Mutating an antibody Fv against a YjgA family protein

The target is a ribosome-associated YjgA family protein from Gammaproteobacteria.

Target sequence: MNLTKTNLTKVPLDDSLLEAVELAQRLQKEARRRQLQYIGKLLRGIDVEPIREALDKIENKHNQQQAILQKLEILRDELIEQGDTALTDLLNDYPAADRQQLRNLIRMAQKEKAQNKPLKAYREIYQVLKDLILSD

Starting Fv, with heavy chain (HC) and light chain (LC) each numbered sequentially: VH: QVQLVQSGSEVKKPGASVKVSCKASGYTFTDYGISWVRQAPGQGLEWMGWIDAEDGETKYGNNLQGRVTVTTDTSTATAYMEVRSLTSDDTAVYYCARLKLKGGGPSIDVWGQGTLVTVSS VL: DVVMTQSPLSLPVTLGQPASISCRSSQSVNLLQLLNISNWFQQRPGQSPRRLIYKLFFLASGVPDRFSGSGSGTTFTLKISRVEAEDVGIYYCMQTLRTPFTFGQGTKVEIK

Structure prediction before any mutation:
Amino acid sequence: MNLTKTNLTKVPLDDSLLEAVELAQRLQKEARRRQLQYIGKLLRGIDVEPIREALDKIENKHNQQQAILQKLEILRDELIEQGDTALTDLLNDYPAADRQQLRNLIRMAQKEKAQNKPLKAYREIYQVLKDLILSD
Amino acid sequence: QVQLVQSGSEVKKPGASVKVSCKASGYTFTDYGISWVRQAPGQGLEWMGWIDAEDGETKYGNNLQGRVTVTTDTSTATAYMEVRSLTSDDTAVYYCARLKLKGGGPSIDVWGQGTLVTVSS
Amino acid sequence: DVVMTQSPLSLPVTLGQPASISCRSSQSVNLLQLLNISNWFQQRPGQSPRRLIYKLFFLASGVPDRFSGSGSGTTFTLKISRVEAEDVGIYYCMQTLRTPFTFGQGTKVEIK
């Protein structure tokens, strides 16, 4: 298990199992292998379905977040390629978006690519979209 | 602490009007909207409309066509909702709720305590 | 109008067991639009609603992490990993992608 400490607290482990898992995360090589075998022995003695469900939840959340970030990159590319057409579609879903700000950034990003310059506006469009779409 | 405090319950006869107040505190009133939602006894939630306290823009649901007016008084940080030409079908608990209109799309985050409006002959 | 359809409408659960409620939108949506149709509210008996989850899987402030959201396509799900007595009430999904904003029918969660 390659879980952060925060995510590990979300997994329903009793105290002894939690301690065993935390120890395994600090160990290396042969000591880790022995600790993992011990954890396996502990797991055979309990109902693992709650643990499995918690791990699936963590992985599924991560995968959904990555898919959303990937979609933002695709949207950025669409805005740059299609200009006002894609921007109008975005504003139908997110009317709080600043049309002029985004239009200016799109024009700058197109110019950056044509002139083979550092992609500052290109990266800034992504951050604007992320803040717009993912903010509360 | 963000808080929405609504006016007390009301009993009305058919054909009358009702005006419910919603006093906001703990935040900058003009940075948000106020949404209104009702719940008939034993029923689900029905969105009625919203008003943006910044500029007074409104949107209304389809079910109450023309009978609902929402307003704000920014000097008192208070939103109002009025339903005219009441019928017994308008008996419900009426909620105000804070509406974020800026950023990542509209969202409701804080609700008032509700105001029971009873329409009976 | 976008219709939000919840399932089940009644959910008797055993204390300490998981619960799962689904919601489906009548409008086809892409992944980014799904964020605006995947709001969840809880209404405890005799109380006003409170926000649980917004944008598919983000917990509102003060909501315990036994609550989670997920989804794909036009369907999204609220899960409670271990139901506690305080979780009794009615749960609503809500979309804010298009006016009029619409709620699901509600799911009554009760301890059996």

All structures and binding effects here are predicted by computation, and none has been measured.

When it comes to LC Lys55Leu, predicted binding to the target gets worse. In the starting design, this CDR-L2 lysine rests against target Leu134 and hydrogen-bonds to the backbone of target Ile133. The variant cannot be placed reliably on the target. Leucine has no side-chain donor, which suggests that a hydrocarbon surface alone is not enough here.

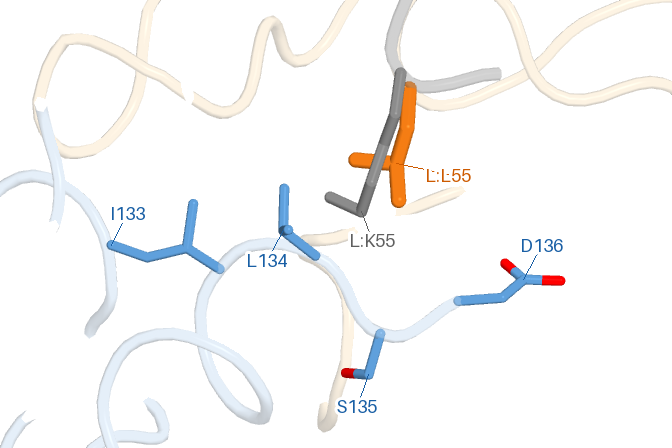
LC Lys55Leu, overlaid on the earlier pose, with the old side chain gray, the new one orange and target residues Ile133 to Asp136 blue. These views use one predicted model apiece and draw its polar contacts as dashes; the text goes by what most predictions agree on, which may be fewer bonds.

With HC Gly104Phe, the binder is predicted to hold the target less firmly. This CDR-H3 glycine uses its backbone to hydrogen-bond to target Ser135 and to the backbone of target Leu132. So close an approach probably leaves little room for an aromatic ring, although the variant's position is too uncertain to show a clash.

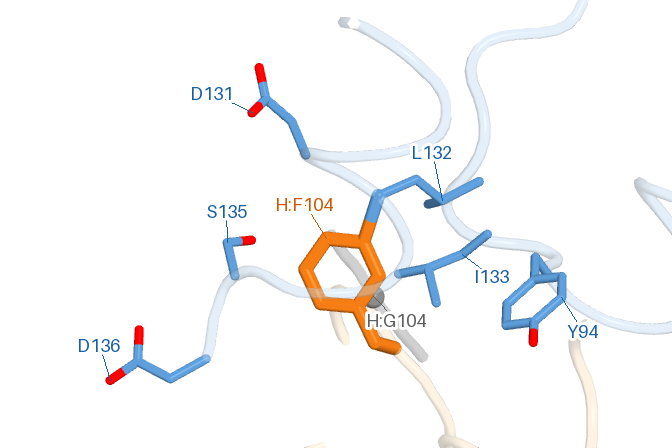
HC Gly104Phe near target Tyr94, Leu132, Ile133 and Ser135.

Against the target, the HC Gly104Ala variant is computed to perform worse than the starting design. Alanine adds just a methyl group beside the same backbone hydrogen bonds, yet no dependable binding mode emerges. The site may be very tight, or the loop may need backbone angles that favor glycine.

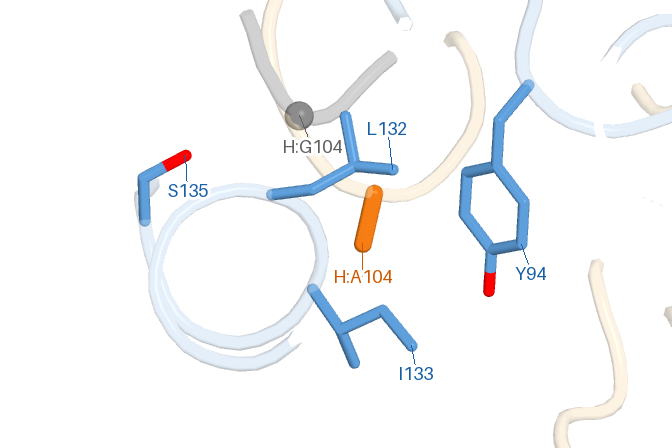
HC Gly104Ala near target Tyr94, Leu132, Ile133 and Ser135.

Versus the starting design, LC Leu32Val is expected to bind worse. This CDR-L1 leucine nestles among target Lys71, Leu72 and Ile133, while its backbone hydrogen-bonds to target Tyr94. Valine's contacts cannot be established, but being shorter and branched nearer the backbone, it plausibly underfills this largely nonpolar patch.

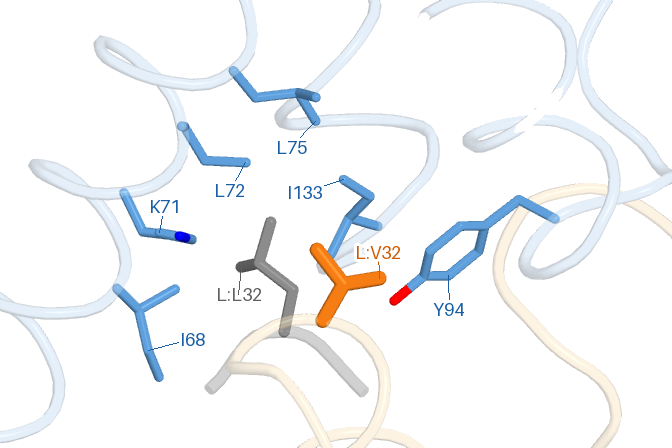
LC Leu32Val, overlaid on the earlier pose, among target Lys71, Leu72, Tyr94 and Ile133.

The LC Arg98Tyr mutation seems to hurt predicted binding. The CDR-L3 arginine forms a salt bridge with target Asp93, which a neutral tyrosine cannot reproduce. The lost charge is a likely cause, though the modelled complex is too doubtful to confirm it.

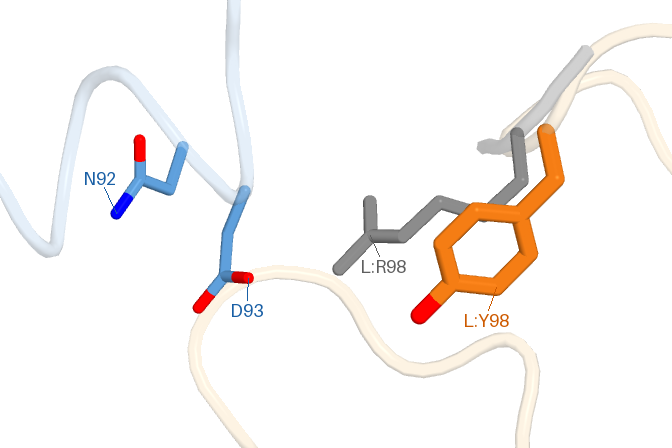
LC Arg98Tyr beside target Asn92 and Asp93.

As for LC Gln33Asp, modelled binding gets worse. The CDR-L1 glutamine lies against target Asp93 and hydrogen-bonds to it, whereas the variant finds no convincing fit. Aspartate removes the donor and would bring two negative charges together, so repulsion is a reasonable inference.

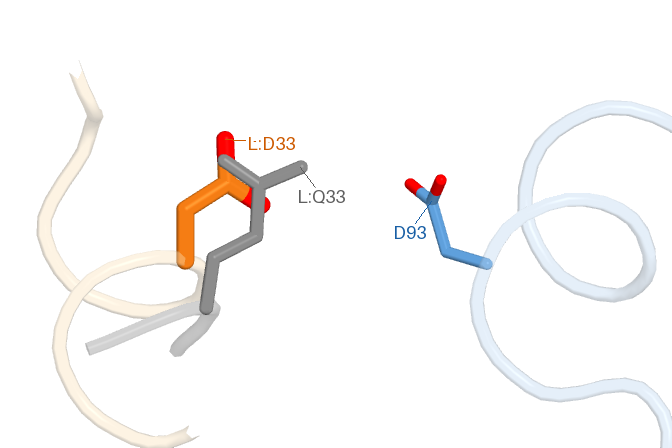
LC Gln33Asp beside target Asp93.

With LC Asn36Pro, the binder is expected to grip the target less firmly. This CDR-L1 asparagine hydrogen-bonds to target Tyr94. Proline lacks the amide and may also distort the loop, but there is no trustworthy structure of the variant complex to separate these effects.

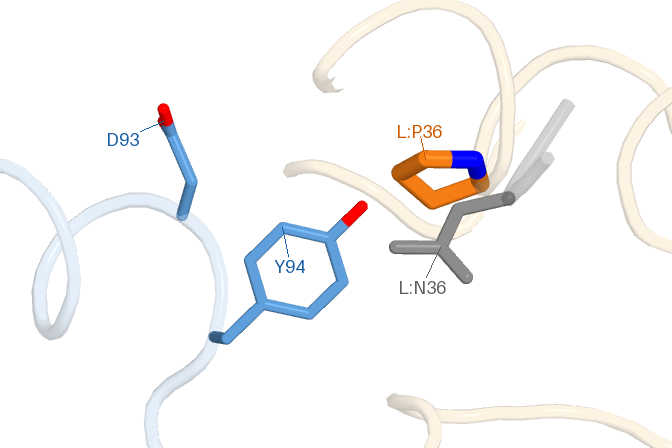
LC Asn36Pro beside target Asp93 and Tyr94.

The HC Lys102Ser variant is predicted to perform worse against the target than the starting design. This CDR-H3 lysine only grazes target Ala96, and the placement of the serine variant is unresolved. The contacts do not explain the loss.

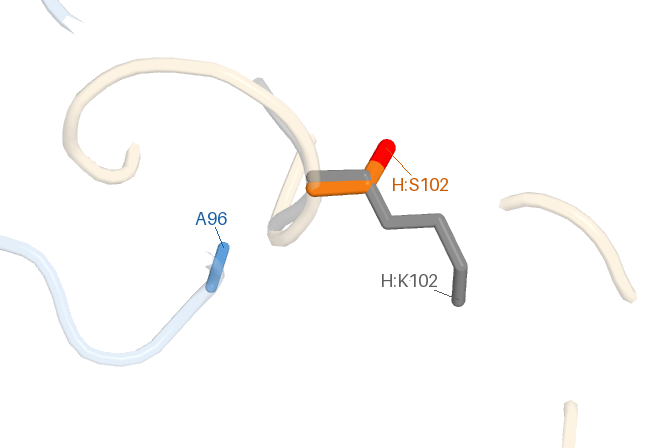
HC Lys102Ser near target Ala96.

Compared with the starting design, HC Gly104Glu binds worse in the calculation, and no reliable arrangement replaces the glycine's bonds to target Leu132 and Ser135. Nearby target Asp131 and Asp136 might repel glutamate. However, neutral alanine and phenylalanine also lose ground, so the simpler reading is that this position tolerates side chains poorly.

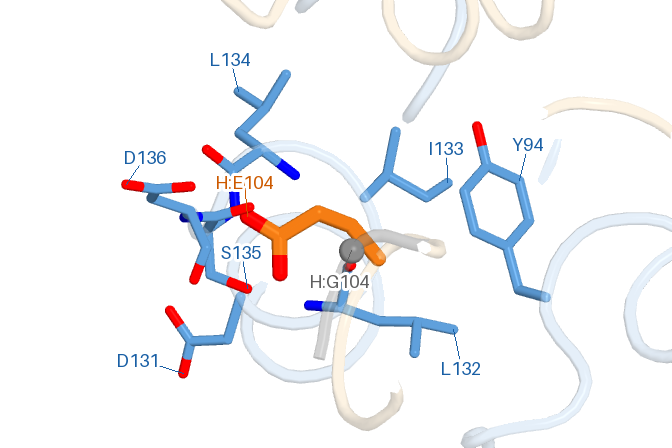
HC Gly104Glu, overlaid on the earlier pose, near target Tyr94 and Asp131 to Asp136.

The HC Gly103Lys mutation appears to help predicted binding. Where this CDR-H3 glycine only skims target Ala96, Leu132 and Ser135, lysine lies along target Asp131 and Leu132 and forms a salt bridge with the aspartate. Elsewhere, LC Tyr54 gains a hydrogen bond to target Asp136, while those from HC Gly104 to target Ser135 and from LC Lys55 to the target Ile133 backbone disappear. The new packing and polar contacts presumably outweigh the losses. This variant becomes the best design so far.

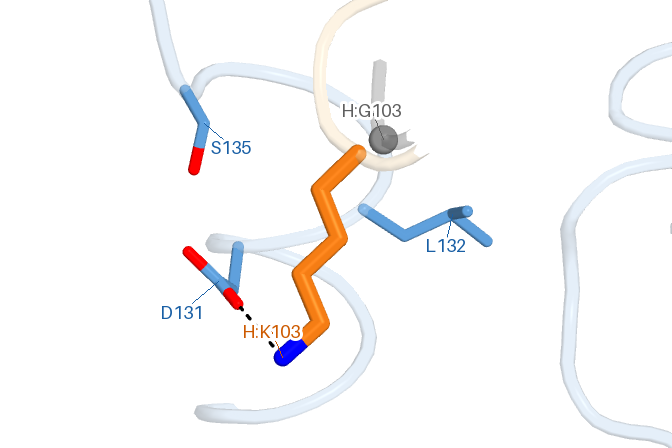
HC Gly103Lys beside target Asp131, Leu132 and Ser135.

Now, when it comes to HC Lys100Asn, computed binding gets better. This CDR-H3 lysine leans on target Asp136 and hydrogen-bonds to its backbone, whereas asparagine hardly reaches it. LC Tyr54 also loses its hydrogen bond to target Asp136, and LC Ser68 its contact with target Lys57. These losses offer no explanation for the gain. The mutation is carried forward with HC Lys103.

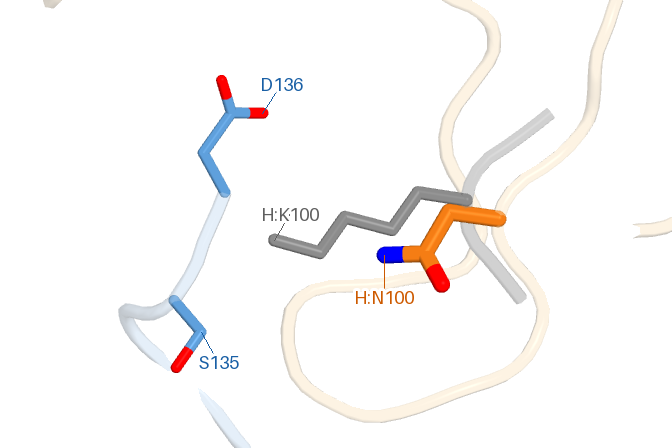
HC Lys100Asn near target Ser135 and Asp136.

With LC Asn36Leu, the binder is modelled as holding the target more firmly. In the best design so far, the asparagine no longer makes its original hydrogen bond and merely brushes target Asp93 and Tyr94. Leucine settles against Tyr94, and its nonpolar side chain probably suits the aromatic ring better than a loosely engaged amide does. It is kept along with both HC mutations.

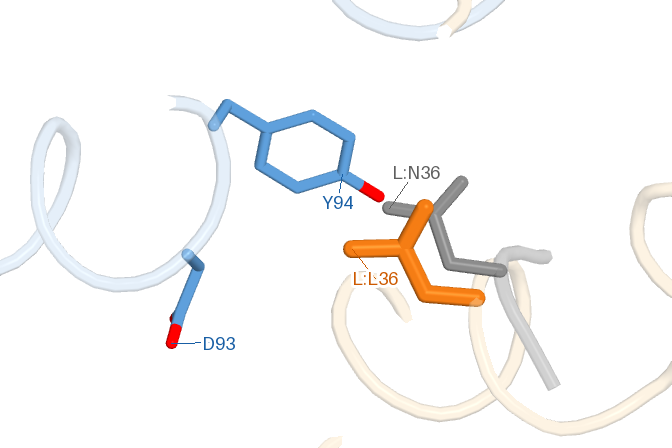
LC Asn36Leu beside target Asp93 and Tyr94.

Against the target, the HC Asn100Lys variant is predicted to perform worse than the best design so far. Restoring lysine turns a faint touch on target Asp136 back into packing and a hydrogen bond to its backbone. The preference for asparagine therefore holds with LC Leu36 present, for reasons the contacts do not reveal. HC Asn100 stays.

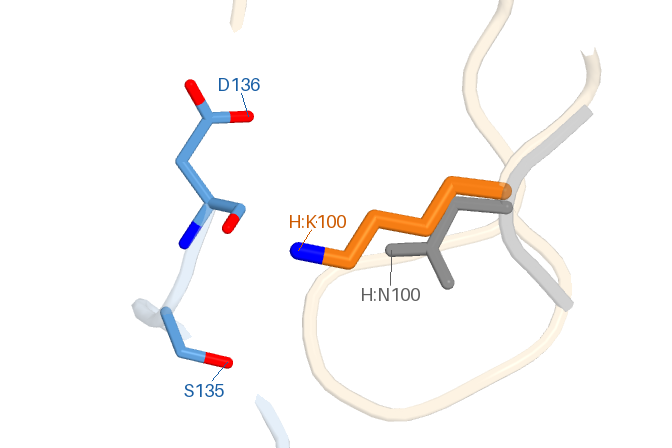
HC Asn100Lys near target Ser135 and Asp136.

Versus the best design so far, HC Ser107Gly is expected to bind about equally well. Neither residue makes lasting contact with the target from this CDR-H3 position, which is consistent with the lack of an effect. Serine is retained.

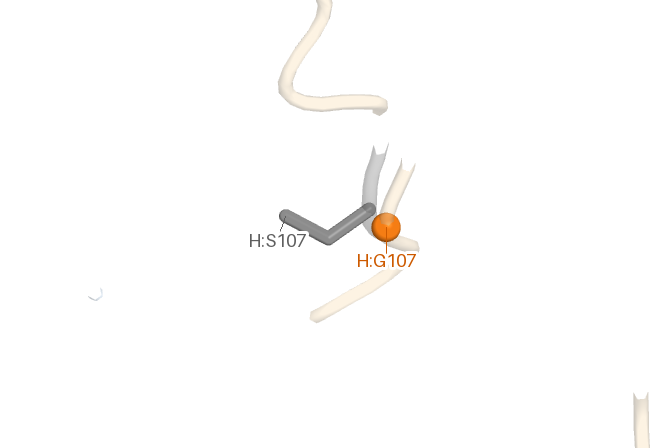
HC Ser107Gly, with no target residue close enough to be drawn.

The LC Leu36Val mutation seems to hurt modelled binding. Both side chains sit against target Tyr94, so simply making that contact does not account for the difference. The longer leucine may cover the ring more fully, and it stays in the design.

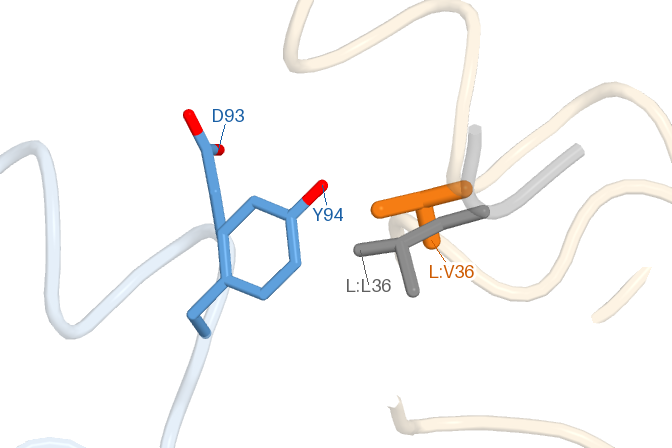
LC Leu36Val beside target Asp93 and Tyr94.

As for LC Leu59Gln, predicted binding stays about where it was. This CDR-L2 leucine has no consistent partner on the target, and glutamine makes only glancing contact with target Lys57, apparently too little to matter. The mutation is not kept.

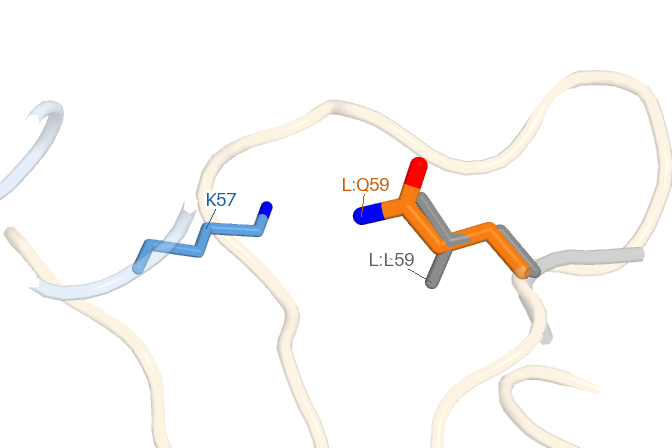
LC Leu59Gln near target Lys57.

The best design overall is HC Lys100Asn + HC Gly103Lys + LC Asn36Leu. It is predicted to bind far better than the starting design, with moderate confidence in the modelled interface.

Final Fv: VH: QVQLVQSGSEVKKPGASVKVSCKASGYTFTDYGISWVRQAPGQGLEWMGWIDAEDGETKYGNNLQGRVTVTTDTSTATAYMEVRSLTSDDTAVYYCARLNLKKGGPSIDVWGQGTLVTVSS VL: DVVMTQSPLSLPVTLGQPASISCRSSQSVNLLQLLLISNWFQQRPGQSPRRLIYKLFFLASGVPDRFSGSGSGTTFTLKISRVEAEDVGIYYCMQTLRTPFTFGQGTKVEIK

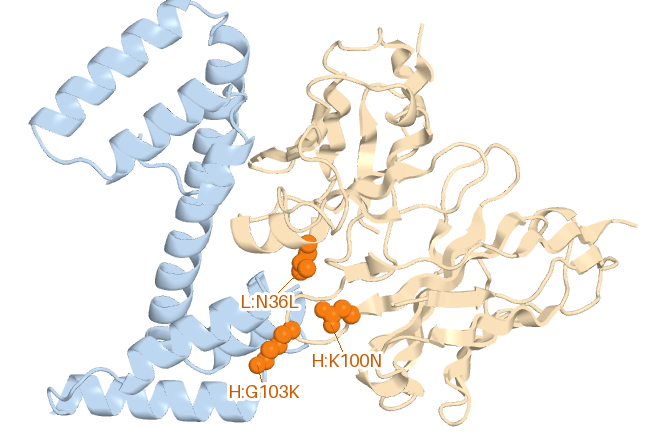
The final complex, with the target pale blue, the binder pale orange and the side chains of HC Asn100, HC Lys103 and LC Leu36 as orange spheres.

For this target, the predictions favor a leucine-rich CDR-L1. LC Leu31 and Leu35 cover target Ile68, LC Leu32 fits among target Lys71, Leu72, Leu75 and Ile133, and LC Leu36 meets target Tyr94. From CDR-L2, the aromatic LC Phe57 extends the packing along the target helix from Lys61 to Ile68.

Around this patch, the models favor donors and positive charges. Target Asp93 takes a hydrogen bond from LC Gln33 and a salt bridge from LC Arg98, while LC Lys55 contacts target Leu134 and the Ser135 backbone. The framework residues LC Arg51 and Arg82, untested by mutation, pair with target Asp136 and Glu53, respectively. In CDR-H3, the preferred residues are HC Gly104 for its backbone bond to target Leu132, HC Asn100 despite its minimal contact, and HC Lys103, which still lies against target Asp131 and Leu132 in the final model, though without the salt bridge.

The predictions argue against adding a side chain at HC 104, shortening LC Leu32 or Leu36 to valine, putting proline at LC 36, or facing target Asp93 with another acid. They also disfavor the neutral replacements tried for LC Lys55, LC Arg98 and HC Lys102. Positive charge is not favored everywhere, however, since lysine at HC 100 makes more contact than asparagine and is still predicted to bind worse.